# Tuning a nanobody against a bacterial DUF3768 domain-containing protein

Target sequence: MPETDTTTETSAEATLIAAQNDAFRKSITDGATPKTPSGQVVVTQAVQSMGDAFVLDALRTVAAFDTFTEDNDPWGDHCFGAPEVNGVKLFWKIDLYDLDYEFGSEAPADPDRTRRVLTIMLPQDY

Starting nanobody: EVQLVESGGGVVQPGGSLRLSCAASGFSKSSVDTYWYRQAAGIERELIASISRNKGEEYADSVKGRFTISRDNSENTMYLQMNSLRAEDTGLYYCVKLNLRPITPDHLLIRVHWGQGTLVTVSS

Predicted structure:
């Protein structure tokens, strides 16, 4: 019990999850079929209503996001960000699901048992 | 099954012209919204021209007056006419289309489709 604490175990698993989240997020602009890690990209209706060019800019900005801090990423898993796109504040988040997208993943650090949903939204959609 | 193929790139002298094509397959013929991006070495992809049903043609300031986007309705092909080319126009040129499908009233599944790119080199 004294050789591990919740923070240490969380950091190691969180680091692995962060790498997988980063790999998934960076792939959303490539147009390639996502193979590793597997998942989906979703936009809210409010984001789509700003136009497809805005959506493309948002995808590029989210894919390039790299400003994680202890204040905005306290778990170190790179699952959320709040970038600005053309003067508009957006949120993005990654949720980790089981293979059927029905419940949360029971093995979130195992990409073969986990499916990701990246959602881009306006703050009012959160 | 869904494919975008750019063509028409090449080497040209400053002041010259090129016409790029974007042939789309697996998209509805009513899907006219198309975006042209370019990427110079070491620089992020830049949206330079677009055509959309609701906003028509739009251009980045860097290419306004020199580039013209157009379409061939019978061939599901979009074009980018590039005139008065400059060294700064050198790069890979991509056409891009989005595919969006509602999954709930408030959320849409999105897929971005990029072509492989066609290289434009403007050199003296």
């Amino acid at each position: 019990m004294p050789e591990t604490d919740t923070t240490t175990e969380t950091s190691a698993e969180a680091t692995l999850i962060a790498a997988q989240n980063d790999a998934f997020r960076k792939s959303i602009t490539d147009g390639a079929t996502p193979k590793t890690p597997s998942g989906q990209v979703v936009v809210t209706q409010a984001v789509q209503s700003m136009g497809d060019a805005f959506v493309l800019d948002a995808l590029r900005t989210v894919a390039a996001f790299d400003t994680f801090t202890e204040d905005n990423d306290p778990w170190g898993d790179h699952c959320f960000g709040a970038p600005e796109v053309n003067g508009v504040k957006l949120f993005w988040k990654i949720d980790l699901y089981d293979l059927d997208y029905e419940f949360g993943s029971e093995a979130p650090a195992d990409p073969d048992r986990t499916r990701r949903v990246l959602t881009i939204m306006l703050p009012q959609d959160y | 099954e869904v494919q975008l193929v750019e063509s028409g790139g090449g080497v040209v002298q400053p002041g010259g012209s090129l016409r790029l094509s974007c042939a789309a397959s697996g998209f509805s013929k009513s899907s006219v919204d198309t975006y042209w991006y370019r990427q110079a070495a070491g620089i992020e992809r830049e949206l330079i021209a677009s055509i959309s049903r609701n906003k028509g043609e739009e251009y980045a300031d860097s290419v306004k007056g020199r580039f013209t986007i157009s379409r061939d309705n019978s061939e599901n092909t979009m074009y980018l006419q590039m005139n008065s080319l400059r060294a700064e126009d050198t790069g890979l040129y991509y056409c891009v289309k989005l595919n969006l499908r509602p999954i709930t009233p408030d959320h849409l599944l999105i897929r971005v489709h990029w072509g492989q790119g066609t290289l434009v080199t403007v050199s003296s």

The site includes a target strand (Q40 to T44), helical residues Q45, Q48, D52, A53, V55, L56, L59 and R60, and the stretch from I28 to G31. The nanobody's CDR3 pairs with the strand through backbone hydrogen bonds, while CDR1, CDR3 and framework side chains meet the helical surface. Numbering is sequential along each chain and follows no antibody scheme. All structures and outcomes here are computed predictions, untested by experiment.

## Mutant 1

Problem: The starting design is the current lead. What do L98T and H107S in CDR3 do?

Solution: They are predicted to diminish binding. In the lead, L98 rests on target D52, V55 and L56, and H107 on target V42. Smaller side chains may forfeit this packing, but the mutant cannot be placed reliably.

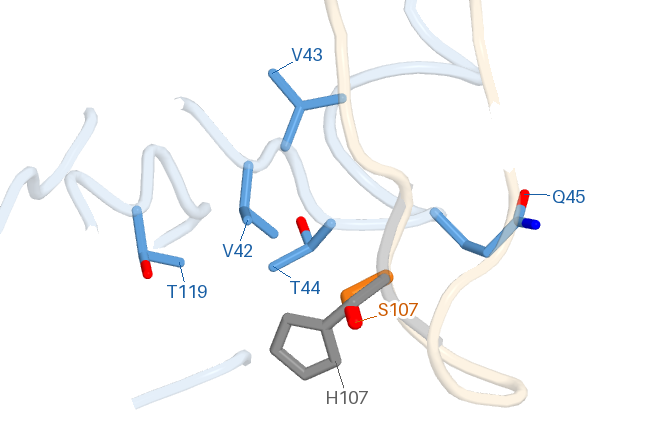
H107S near target V42, T44 and T119, with the old side chain gray, the new one orange and target residues blue. Here and below, any dashes link polar atoms that lie close in one sampled model; the text goes by what most predictions agree on, which may be fewer bonds.

## Mutant 2

Problem: How do the CDR3 changes P105L and D106E fare?

Solution: The calculation disfavors them. Binder position 105 still only grazes target Q45, and E106 keeps the backbone hydrogen bond to that residue. The contacts leave the result unexplained.

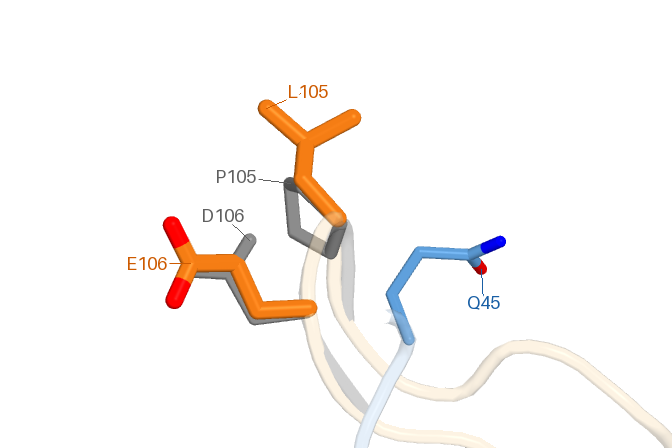
P105L and D106E beside target Q45.

## Mutant 3

Problem: What follows from L98N, I103V and L108I in CDR3?

Solution: This mutant is far less likely to bind, by the model. The changes affect L98 on the helical surface, I103 against target V42, and L108 against target Q45 and Q48. No dependable pose emerges, so lost hydrophobic packing at binder position 98 is only a possible cause.

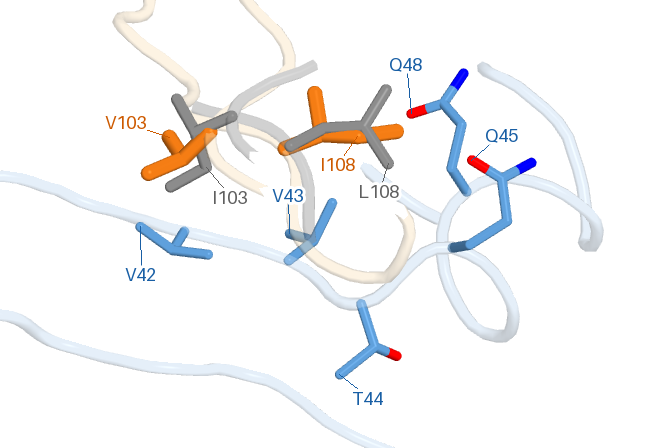
L108I and I103V with target V42, V43, Q45 and Q48.

## Mutant 4

Problem: What happens with K55F in CDR2 plus D106I and I110L in CDR3?

Solution: Predicted binding diminishes. Binder K55 has no lasting target contact, D106 bonds through its backbone, and I110 nestles against target V41, V43 and V55. Leucine's different branching may fit there less well, though the mutant's placement is uncertain.

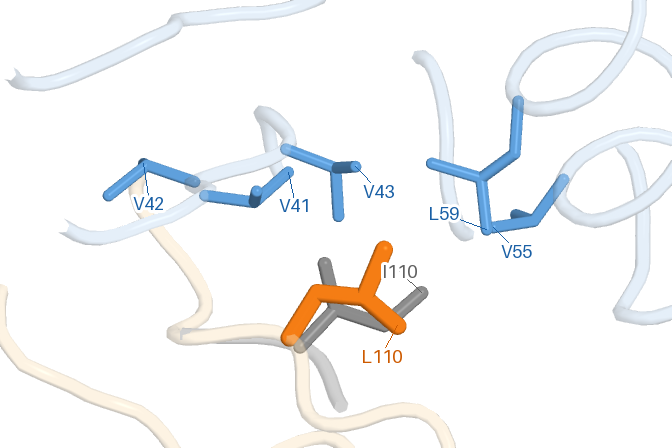
I110L among target V41, V43, V55 and L59.

## Mutant 5

Problem: How do D33T in CDR1 and L100F in CDR3 affect the design?

Solution: They are predicted to boost binding, and the mutant becomes the current lead. Binder D33 puts a negative charge near target D52, whereas neutral T33 packs against it. F100 extends leucine's contact with target Q48 to V43 and V55. Relieved repulsion and broader hydrophobic packing may both contribute.

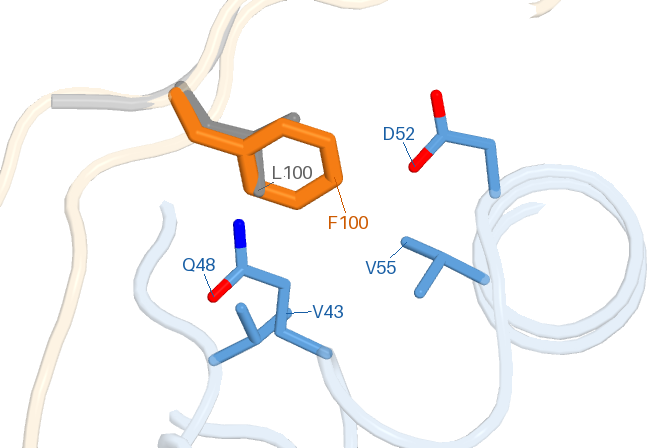
L100F with target V43, Q48, D52 and V55.

## Mutant 6

Problem: What is the effect of P105Y, L109N and V112N in CDR3?

Solution: The calculation strongly disfavors them. In the lead, L109 lies against target Q40 and V112 against target T29. Polar asparagines may replace that packing poorly, but there is no trustworthy pose to check.

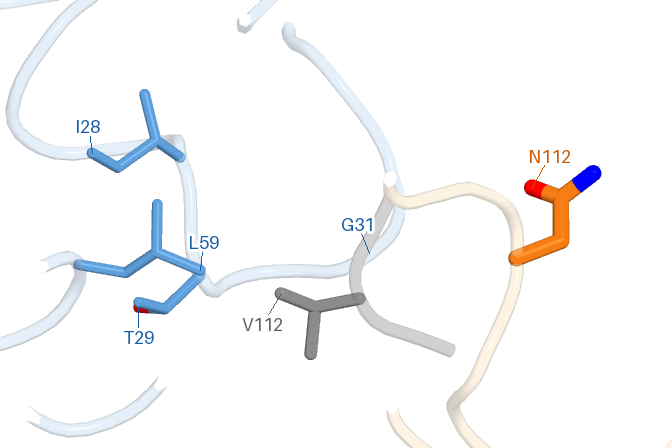
V112N, overlaid on the earlier design's pose, near target I28, T29, G31 and L59.

## Mutant 7

Problem: What comes of G56T in CDR2 with L108S and V112L in CDR3?

Solution: The mutant is more likely to bind, by the model, and all three changes carry forward. Binder S108 keeps the backbone pairing with target V43 and trades leucine's packing for a hydrogen bond to target Q48. The longer L112 reaches target L56 as well as T29. Either could help, while binder T56 makes no consistent contact.

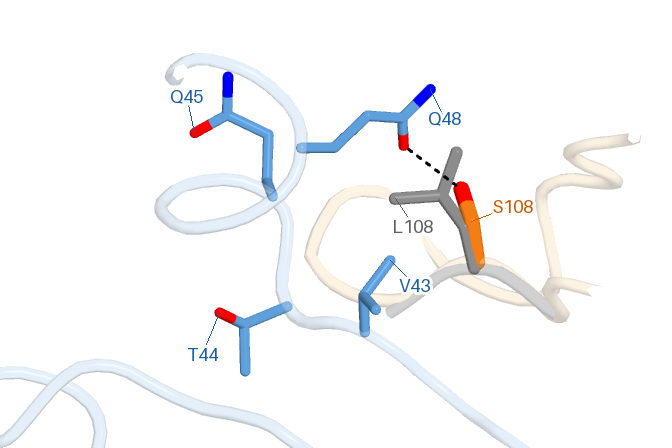
L108S beside target V43, Q45 and Q48.

## Mutant 8

Problem: How does a mutant with L98M, S108D and L109Y in CDR3 compare?

Solution: Binding is predicted to diminish sharply. Yet M98 and D108 preserve the earlier contacts, and Y109 touches target V42 as well as Q40. The contacts do not account for the drop, although burying aspartate's charge could be costly.

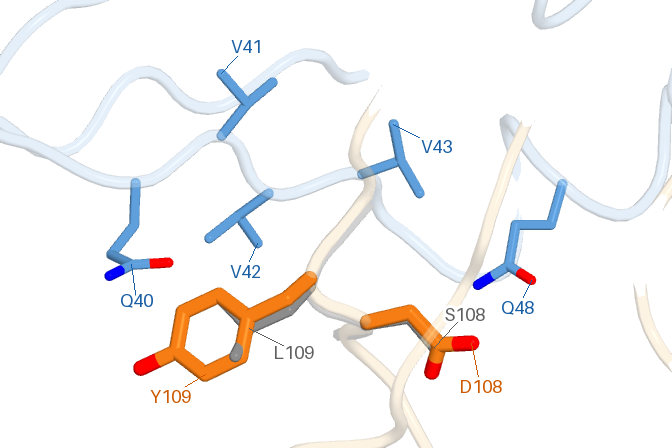
S108D and L109Y with target Q40, V42, V43 and Q48.

## Mutant 9

Problem: What do F100Y and I110V in CDR3 bring?

Solution: The calculation favors the pair, making this the current lead. Y100 retains the ring's packing and adds a hydrogen bond to target D52. V110 stays against target V41 and V43 but gives up L59. The new bond may help, though neither change is tested alone.

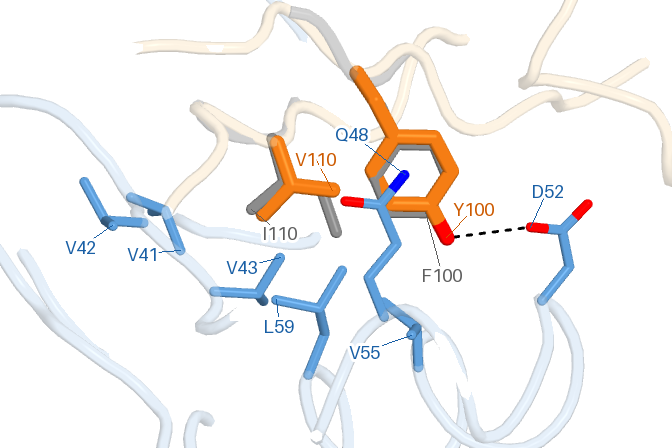
F100Y and I110V among target V41, V43, D52 and L59.

## Mutant 10

Problem: What results from V32N and T33H in CDR1 with H107W in CDR3?

Solution: By the model, binding becomes much less likely. H33 touches target D52 and A53 but lacks threonine's hydrogen bonds to D52. W107 reaches target T119, while binder I103 loses target V42. The added bulk apparently fails to compensate for these losses.

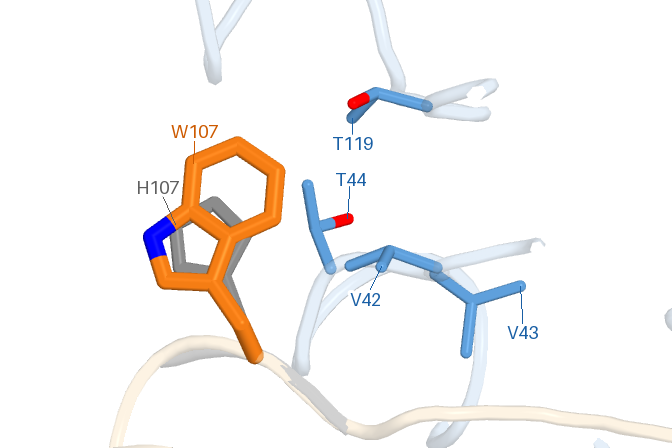
H107W near target V42, T44 and T119.

## Mutant 11

Problem: How do Y35M in CDR1 and L98D and L109I in CDR3 fare?

Solution: They are heavily disfavored by the calculation, and the pose is unresolved. In the lead, Y35 rests on target L56 and bonds to the backbone of target D52, while L98 touches target D52 and V55. Aspartate at binder position 98 would plausibly repel that nearby acid.

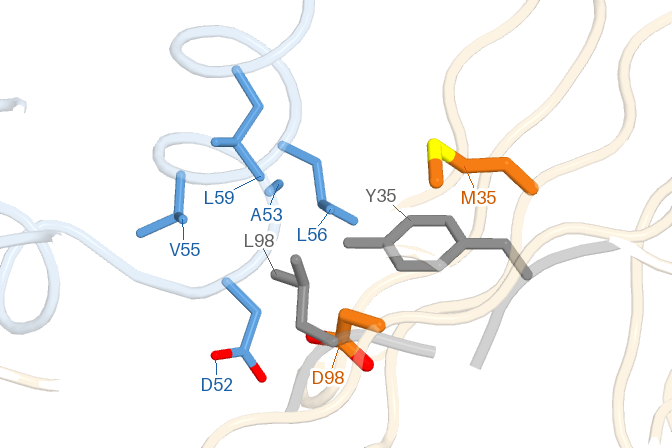
L98D and Y35M with target D52, V55 and L56.

## Mutant 12

Problem: What happens with V32K in CDR1 and H107I and S108I in CDR3?

Solution: The model makes this mutant less likely to bind. I107 loses histidine's contact with target T44, and I108 replaces serine's hydrogen bond to target Q48 with packing. Binder Y100 and V110 also stop packing against target V43, suggesting a disturbed loop fit. Binder K32 finds no stable partner.

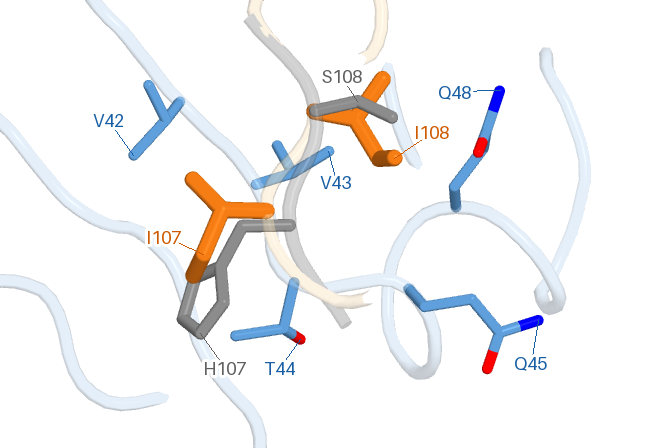
H107I and S108I along target V42, V43, T44 and Q48.

## Mutant 13

Problem: What do I103L, P105G and V110T do in CDR3?

Solution: They are predicted to diminish binding greatly. L103 still touches target V42, but T110 loses its packing against target V41 while keeping the backbone bond. A hydroxyl may suit this hydrophobic spot poorly, and glycine may loosen the loop.

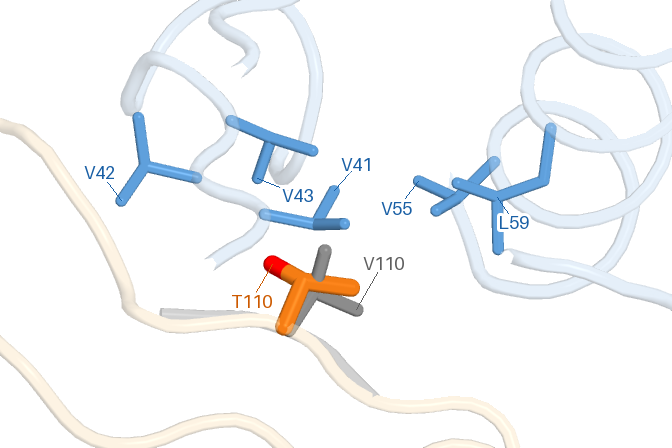
V110T among target V41, V43, V55 and L59.

## Mutant 14

Problem: What follows from K29I in CDR1 with Y100F and D106L in CDR3?

Solution: The mutant is favored by the calculation and becomes the current lead. F100 packs against target D52 in place of hydrogen bonding, L106 keeps the backbone bond to target Q45, and binder I29 has no regular contact. Elsewhere, binder L47 and V110 gain target R60 and L59 respectively, while T33 and W114 lose some contact. No single cause stands out, but the tyrosine hydroxyl appears dispensable.

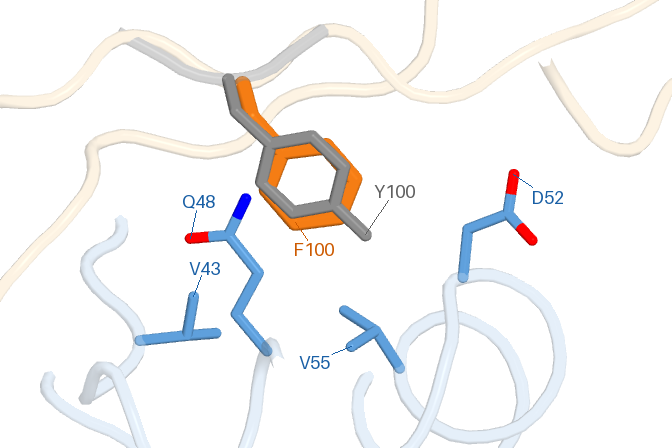
Y100F beside target V43, Q48, D52 and V55.

## Mutant 15

Problem: How do Y35H in CDR1 and F100L and L106Y in CDR3 affect the lead?

Solution: The mutant is far less likely to bind, by the model. L100 holds target Q48 and V55 but loses V43 and D52. H35 still meets target L56, and Y106 keeps its backbone bond. Losing the ring at binder position 100 may matter, although binder T33, L47 and I103 also lose contacts.

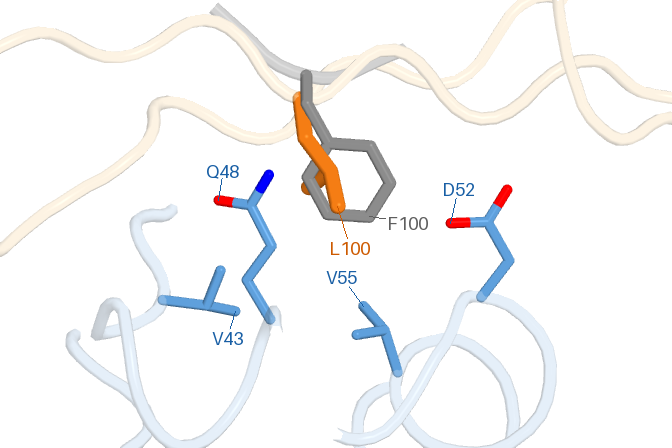
F100L with target V43, Q48, D52 and V55.

## What the target wants

Mutant 14 is the best design overall, and the calculation strongly favors it over the start. It carries K29I, D33T, G56T, L100F, D106L, L108S, I110V and V112L.

Final nanobody: EVQLVESGGGVVQPGGSLRLSCAASGFSISSVTTYWYRQAAGIERELIASISRNKTEEYADSVKGRFTISRDNSENTMYLQMNSLRAEDTGLYYCVKLNFRPITPLHSLVRLHWGQGTLVTVSS

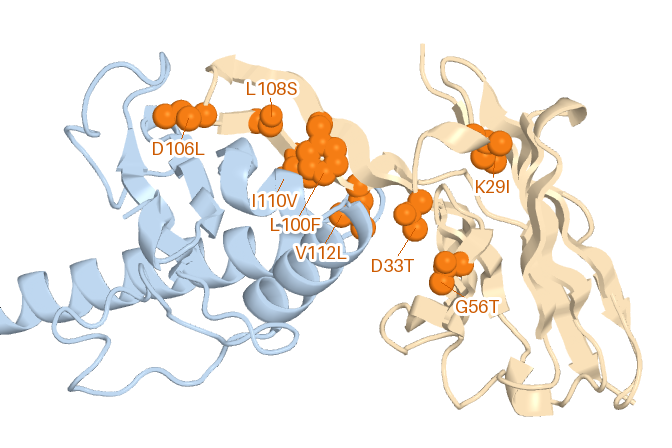
The final complex, with the target pale blue, the binder pale orange and side chains that differ from the start as orange spheres.

The predictions favor a CDR3 whose backbone at 106, 108 and 110 pairs with target Q45, V43 and V41. Around that frame, they favor binder leucine at 98, an aromatic ring at 100, valine or isoleucine at 110 and leucine at 112, together covering the target's hydrophobic V41, V43, V55, L56 and L59. Small, neutral hydrogen-bonding residues suit the polar edge: binder T33 at target D52 and binder S108 at target Q48. Binder Y35, I103, H107 and L109 supply further packing.

Because changes always come in groups, these preferences are inferences. The predictions argue against negative charge near target D52, polar replacements at binder positions 98, 110 and 112, and loss of the ring at 100. Extra contacts alone do not ensure better predicted binding.